Changing a nanobody against the UPF0251 protein AF_0666

The target was the UPF0251 protein AF_0666 from Archaeoglobus.

Target sequence: MFRWRKGKCRGRKLRDIYISGLPAVRAMIPEPGTGKKPVAINLAEAEALRLVDYEEMSFDDAAAKMGVSKATVWRLVNAARKKMAKAVFEGRAILITKGGELERL

Starting nanobody, numbered sequentially rather than by an antibody scheme: QVQLQESGGGLVQAGGSLRLSCVASGRTSKEDLMVWFRQAPGKERKFVAAISDLSTIYAESVKGRFTISRDNAKNTVHLQMNSLKPEDTAVYYCHSFNEDYDDFYWGKGTQVTVSS

Structure prediction before any mutation:
């Protein structure tokens, strides 16, 4: 179990997001590659995608597990889905990032 | 506003090594993706290596020869280039990117020339 918190965003205080699983990989490599920079998917996006699309949880259950609103889950899942599509159709690697402060609980 | 300054380029014989540095100043974040690109004469800029707050990735042509690293205390990214080949000759650019805020910045580049 991890607590994730995005760094300062224009001086605003941001909520904790709870992550219960980490990706098995740090990157996905396209074949062939196009020489373009990688697409970054942060751990909060990866967690939302895992719970909703891999574990097939409802948005309500995923929101409860992550300690956030359904709207937050929806935004994270949609960002992850768009980044996955972008990687495939632009021939870009996917690089997993923290994208925030991560603390093991 | 982020400003990026590369250094460490130069002329080196094939098989040699160089270490590039990229110092970031201004409003920086540890969460930014830092990328090295290179551009050979008459060609497009191509991805070389990237480092995030979690992991690194390399273009296939440099894997095993180049190492990217980051010193967050100094806001500096390095590219250690070993076993250099003439095909590595290019202007090397440091690039900072945060996809969530659509913020991106480029350095002015540093020339690397590898002679046979």
């Amino acid at each position: 179990m991890f607590r994730w918190r995005k760094g300062k965003c224009r001086g605003r205080k941001l909520r904790d997001i709870y992550i219960s699983g980490l990706p098995a990989v740090r990157a996905m490599i396209p074949e062939p590659g196009t020489g373009k920079k990688p697409v970054a998917i942060n751990l909060a996006e990866a967690e939302a995608l895992r719970l909703v699309d891999y574990e097939e949880m409802s948005f309500d259950d995923a929101a409860a597990k992550m300690g956030v609103s359904k709207a937050t889950v929806w935004r994270l899942v949609n960002a992850a889905r768009k980044k996955m599509a972008k990687a495939v159709f632009e021939g870009r690697a996917i690089l997993i990032t923290k994208g925030g402060e991560l603390e093991r609980l | 506003q982020v400003q990026l300054q590369e250094s460490g380029g130069g002329l080196v014989q094939a098989g040699g090594s160089l270490r590039l540095s990229c110092v970031a100043s201004g409003r920086t974040s540890k969460e930014d993706l830092m990328v090295w690109f290179r551009q050979a004469p008459g060609k497009e800029r191509k991805f070389v290596a990237a480092i995030s707050d979690l992991s690194t990735i390399y273009a296939e042509s440099v894997k095993g020869r180049f190492t990217i690293s980051r010193d967050n205390a100094k806001n500096t990214v390095h590219l250690q280039m070993n076993s250099l080949k003439p095909e590595d000759t290019a202007v090397y650019y440091c690039h900072s990117f945060n996809e969530d805020y659509d913020d991106f910045y480029w350095g002015k580049g540093t020339q690397v020339t590898v002679s046979s």

All structures and binding effects were computed, and none was measured in an experiment.

The first variant, L33->V + L54->F + I57->V, was predicted to bind much more tightly than the starting nanobody. In CDR2, F54 kept leucine's contacts with target I96, T97 and K98 and added packing against target R26 and L43. The smaller V33 settled against target L95, while V57 gained target A27 and P38. Binder S52 and S55 also formed new hydrogen bonds to the target backbone. A closer overall fit probably explained the gain, and all three changes were carried forward.

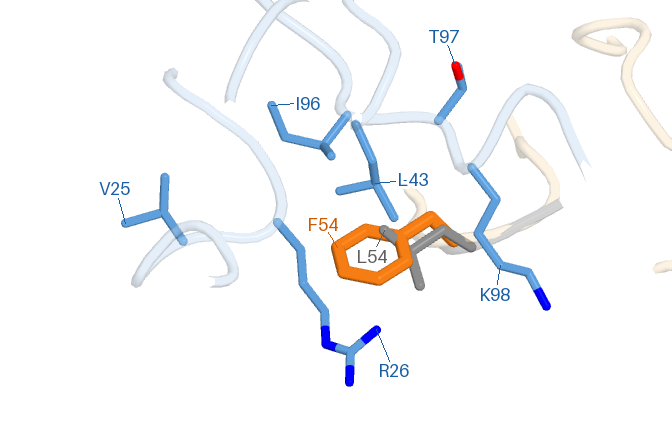
L54->F among target V25, R26, L43, I96, T97 and K98, with the old side chain gray, the new one orange and target residues blue. Throughout, dashed lines are the polar contacts of just the one model drawn; the description keeps to bonds found in a majority of the models.

Adding S55->P + D100->E made the design rank better. Proline gave up serine's hydrogen bonds but still lay against target R26. In CDR3, E100 kept the salt bridge to target K6, lost a hydrogen bond to target N42 and no longer sat close to the like charge of target E45. The pose shifted, pairing the backbones of binder R45 and target G35. A stiffer loop or reduced repulsion may have helped, and this became the running best.

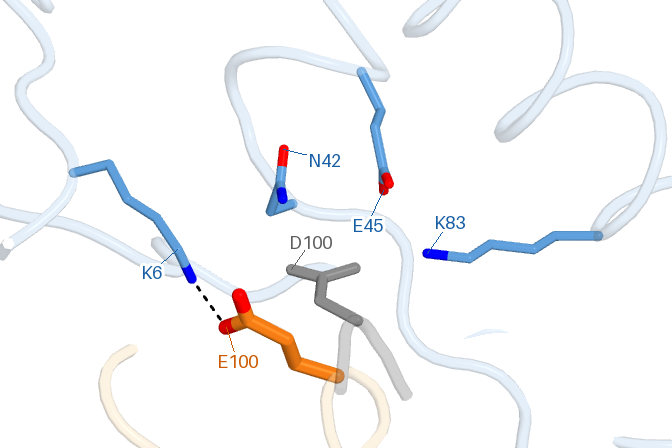
D100->E with target K6, N42, E45 and K83.

E99->P + E100->D ranked about the same and was not kept. P99 still touched target A40 but lost glutamate's hydrogen bond to that backbone and its contact with target K83. Aspartate preserved the salt bridge to target K6. In this combination, the shorter acid seemed adequate and the hydrogen bond dispensable.

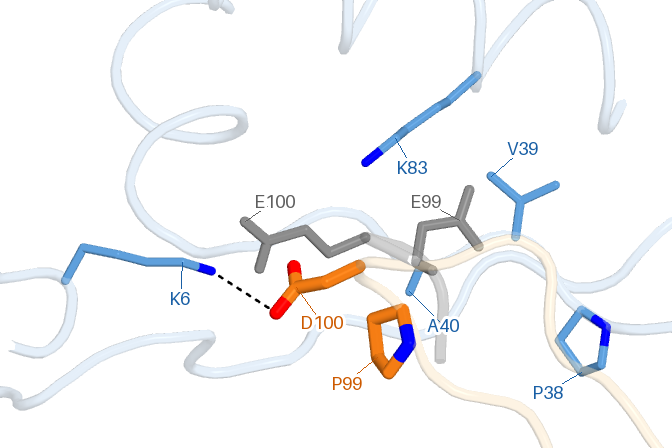
E99->P + E100->D with target K6, P38, V39, A40 and K83.

With A50->T + F97->I + E99->D, predicted binding was far weaker, and the nanobody could not be placed reliably. In the running best, A50 touched target L95 and the F97 ring spanned target P38, A40 and L95. Branched replacements may have fitted this nonpolar surface poorly, though the shorter acid at 99 could also have contributed.

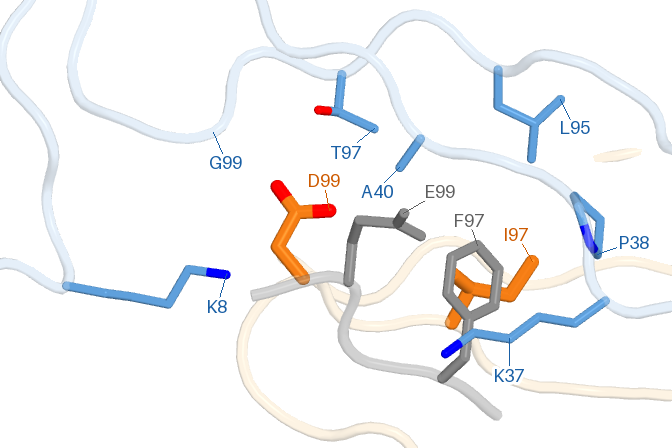
E99->D + F97->I with target K37, P38, A40, L95 and T97.

The variant A50->F + E99->M + F104->Q ranked far worse than the running best. F50 still touched target L95, but binder F47 lost its contact there, as though the new ring had crowded it out. M99 lost the hydrogen bond to target A40, and Q104 stayed against target K37. A new salt bridge from binder D102 to that lysine did not rescue the design.

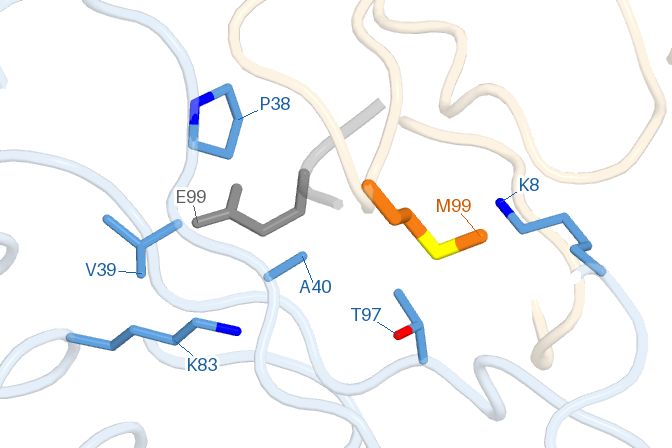
E99->M with target P38, V39, A40, K83 and T97.

S52->L + T56->I was predicted to bind much more weakly and gave no dependable pose. S52 had only grazed target I96 and T97, while T56 had bonded to target R26 through its own backbone. Those contacts did little to explain the loss, although the larger side chains might have distorted CDR2.

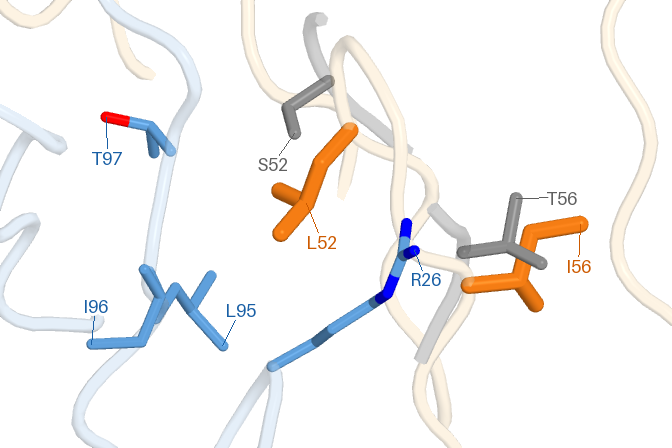
S52->L + T56->I with target R26, L95, I96 and T97.

After A50->E + E99->L, the design ranked far worse. It adopted a different pose, in which E50 had left target L95 and only brushed target R26 and A27, while L99 lay against target L95 instead. Burying a charge beside a leucine is costly, which may have driven the rearrangement.

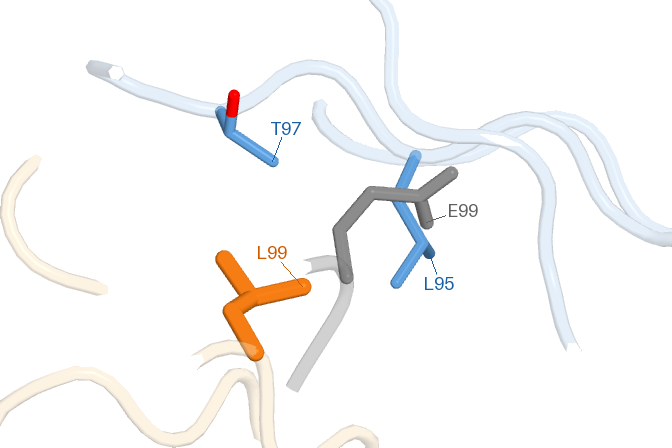
E99->L with target L95 and T97, the old binder laid onto the new pose.

Much weaker binding was predicted for D53->L + H95->L + F104->Y. D53 had hydrogen-bonded to the backbone of target K98 and G99, which a leucine side chain cannot do. L95 and Y104 of the binder both remained against target K37, but binder R45, T56 and E99 each lost a hydrogen bond. The missing polar contacts plausibly outweighed new ones from binder E99 to target T97 and binder D102 to target K37.

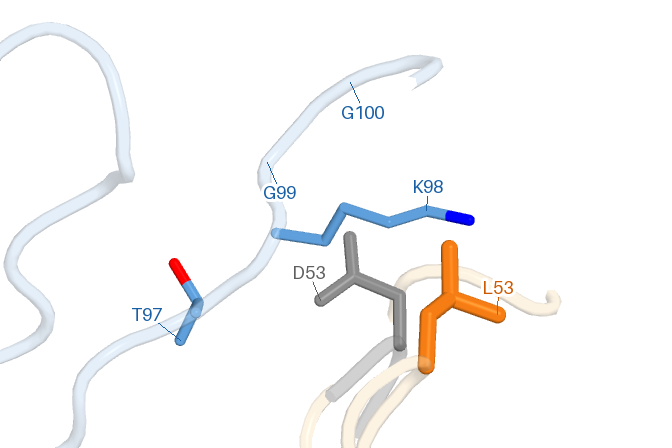
D53->L with target T97, K98, G99 and G100.

F54->S + F104->W ranked far worse, with no well-defined complex. Serine is too small and polar to replace a ring lying against target L43, I96, T97 and K98, so lost packing was a likely cause. The bulk of tryptophan near target K37 could not be ruled out.

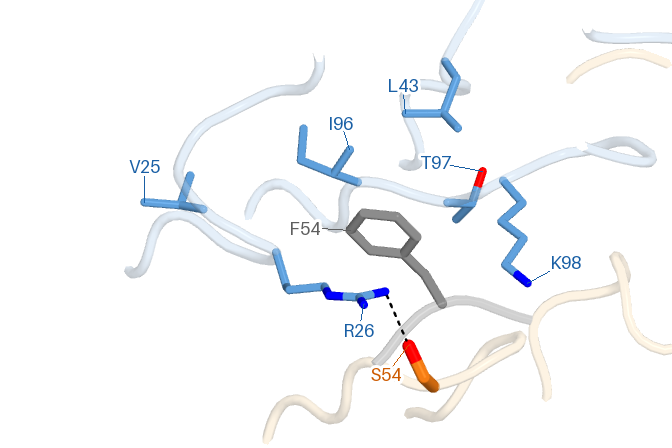
F54->S with target R26, L43, I96, T97 and K98.

The pair P55->I + F104->L was predicted to bind far more weakly. I55 kept the contact with target R26 and added target L95, L104 stayed on target K37, and binder D53 and D102 gained salt bridges. In the framework, however, F37 lost target P38 and R45 lost contacts with target G35. Local gains apparently came at the expense of how the framework sat.

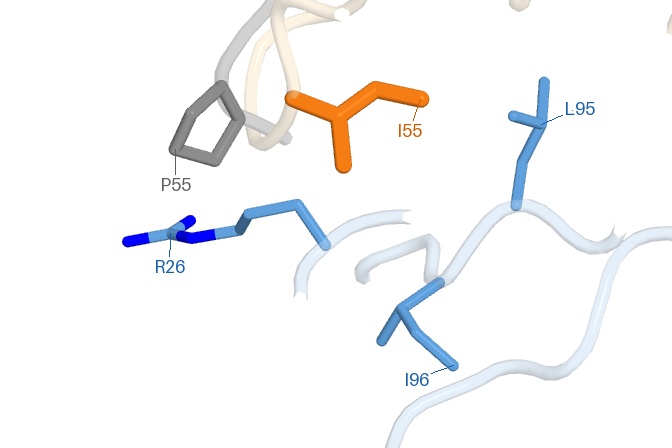
P55->I with target R26, L95 and I96.

With F54->M + F104->Y, the design ranked worse. Methionine retained target I96, T97 and K98 but no longer reached target L43, suggesting that a flexible chain filled this site less well than a ring. Y104 still touched target K37, while binder E99 lost its hydrogen bond to target A40.

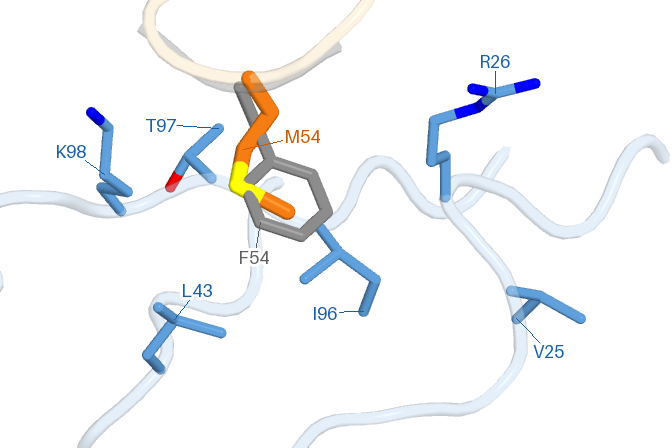
F54->M with target R26, L43, I96, T97 and K98.

The CDR3 variant D103->Q + F104->E was predicted to bind more tightly. Neither residue at 103 made a lasting target contact, and E104 lay against target K37 as phenylalanine had. That lysine gained packing from binder F97 and a salt bridge from binder D102. Both contacts had also appeared in a poorer variant, so they were not sufficient alone, but moving an acid from 103 to 104 may have suited the lysine's positive charge. Both changes joined the running best.

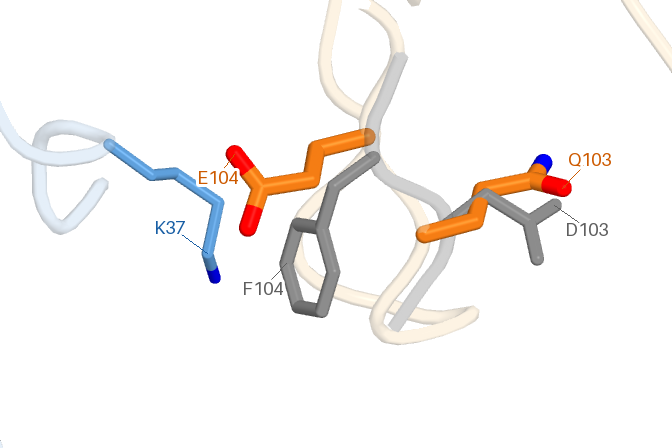
F104->E + D103->Q with target K37.

Against this design, D53->R + P55->Y + E104->F ranked far worse and yielded no trustworthy pose. Arginine replaced the acid that had bonded to the backbone of target K98 and G99, and its charge may have been repelled by that lysine. The variant also removed the proline beside target R26 and the acid beside target K37, so the cause could not be isolated.

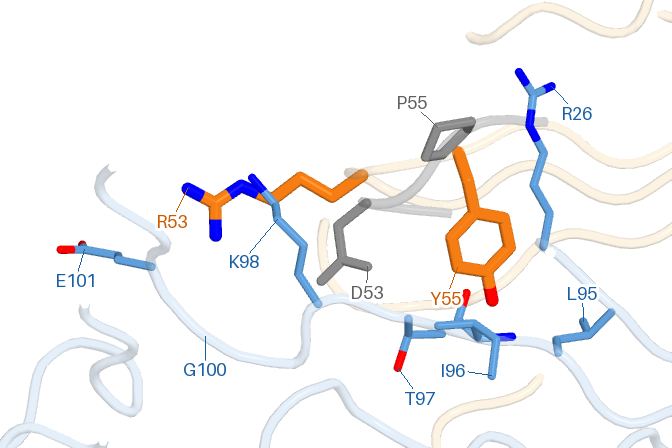
D53->R + P55->Y with target R26, L95, I96, T97 and K98, the variant laid onto the earlier design's pose.

For S52->P + H95->M + E104->R, predicted binding was much weaker. P52 made as little contact as serine had, and M95 added target P38 to its contact with target K37. R104 put a positive charge against that same lysine, probably unfavorably. Binder R45 and E99 also lost hydrogen bonds to the target backbone.

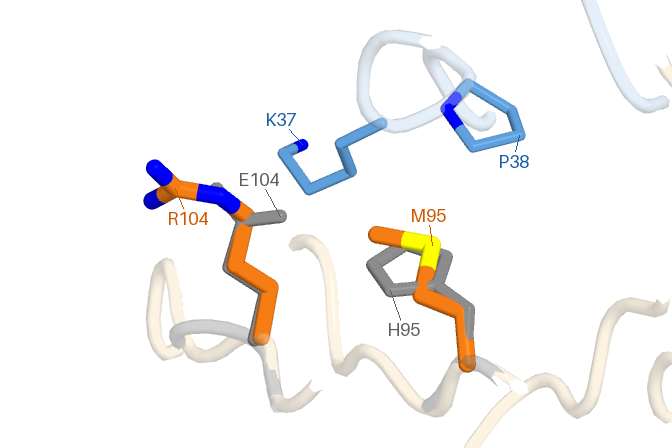
H95->M + E104->R with target K37 and P38.

D53->E + F54->Y + F97->L ranked far worse, and its position on the target was uncertain. The changes lengthened the acid that had bonded to target K98 and G99, added a hydroxyl to the ring beside target L43, and removed the ring covering target K37, P38, A40 and L95. Each was chemically conservative, so at least one of these sites probably depended on exact shape.

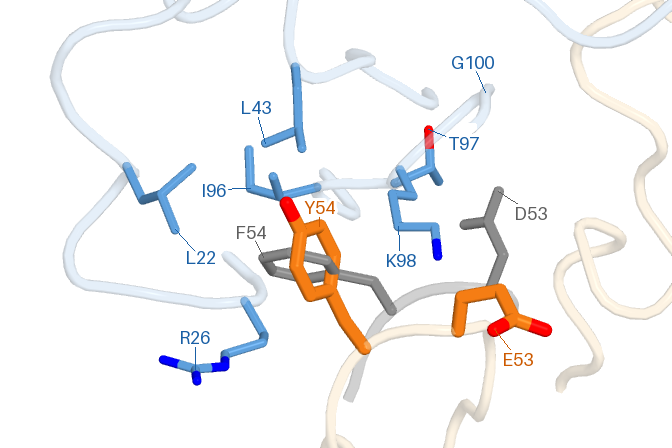
F54->Y + D53->E with target L22, R26, L43, I96, T97 and K98.

The combination V35->G + T56->N + V57->L was predicted to bind much more weakly, and no reliable arrangement emerged. V35 had scarcely reached target P38, so glycine may have acted by loosening the nanobody itself. The other two changes could have disturbed the stretch of CDR2 lying along target R26 and A27.

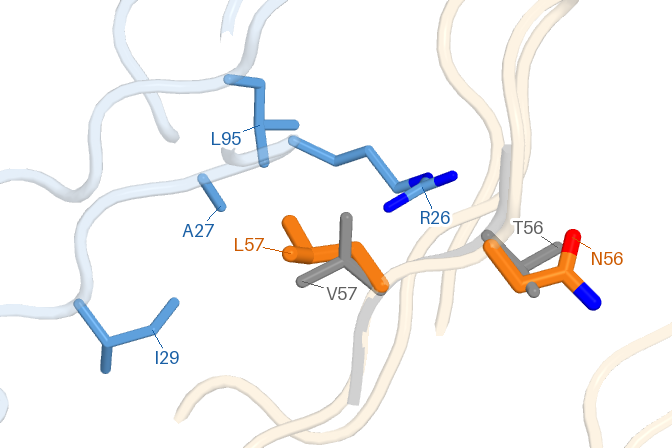
V57->L + T56->N with target R26, A27, I29 and L95.

Introducing V33->P + S52->K made the design rank far worse. Both new residues pressed against target L95, and K52 hydrogen-bonded to the backbone of target I96, while binder F47 lost its contact with target L95. The contacts did not readily explain so large a drop, though loop strain or a partly buried lysine was possible.

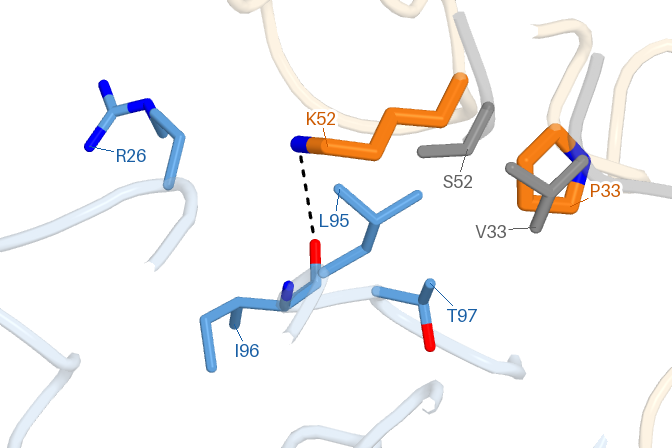
S52->K + V33->P with target R26, L95, I96 and T97.

Weaker binding was predicted for F54->L + P55->A. Leucine gained target R26 but, like methionine earlier, missed target L43, while A55 stayed against target R26. The pose shifted: binder E31 gained contacts with target G99 and G100, but the backbone pairing of binder R45 with target G35 was lost. That pairing had arrived along with P55, suggesting that the proline helped set the nanobody's orientation.

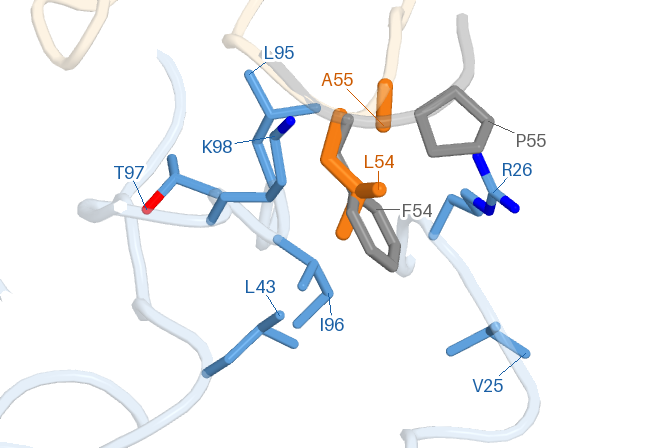
F54->L + P55->A with target R26, L43, L95, I96, T97 and K98.

E100->L + E104->R ranked far worse and could not be positioned with confidence. Leucine could not form the salt bridge to target K6, and arginine reversed the charge beside target K37. Poorer charge matching at the two lysines was a reasonable explanation.

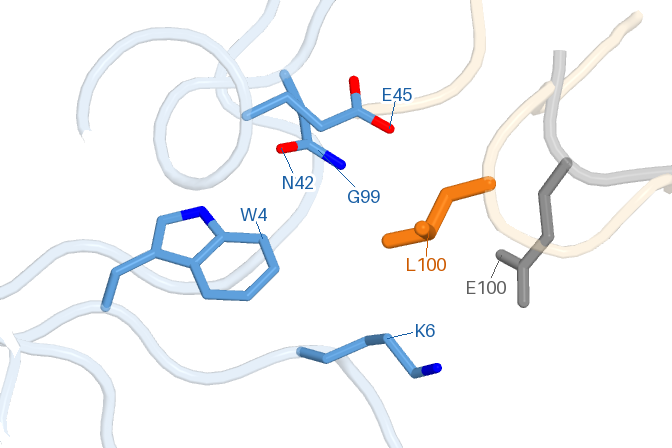
E100->L with target W4, K6, N42, E45 and G99.

The best design overall carried L33->V + L54->F + S55->P + I57->V + D100->E + D103->Q + F104->E. It was predicted to bind far more tightly than the starting nanobody, with a confidently modelled interface.

Its sequence was: QVQLQESGGGLVQAGGSLRLSCVASGRTSKEDVMVWFRQAPGKERKFVAAISDFPTVYAESVKGRFTISRDNAKNTVHLQMNSLKPEDTAVYYCHSFNEEYDQEYWGKGTQVTVSS

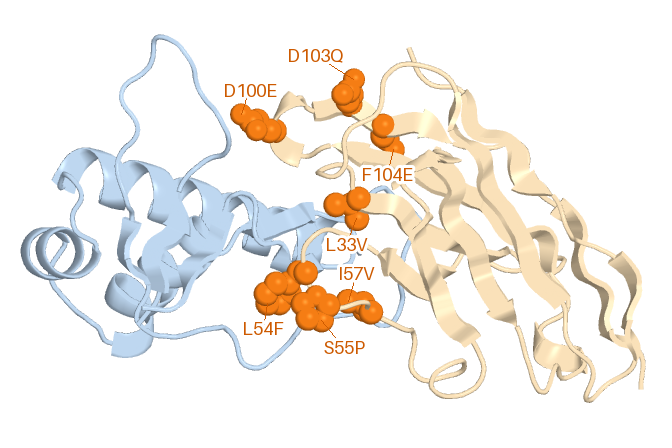
The whole final complex, with the target pale blue, the binder pale orange and side chains that differ from the start as orange spheres.

The predictions favored a nonpolar center flanked by acids, although changes were always made in groups and single-residue preferences remained inferences. In CDR2, they favored aspartate at 53 for the backbone of target K98 and G99, phenylalanine at 54 to reach target L43, and compact P55 and V57 beside target R26. Target L95 was best covered by a small A50 together with aromatic F47 and F97, while framework F37 and R45 held the target loop around G35. In CDR3, the preferred design placed an acid at 100 for target K6 and surrounded target K37 with H95, F97, D102 and E104.

The changes to avoid, on these predictions, were added bulk or charge at binder positions 50 and 52, replacement of D53, F54, P55 or F97, loss of the acid at 100, and a positive charge at 104. Extra local contacts were a poor bargain whenever the framework lost its hold on target G35 or L95.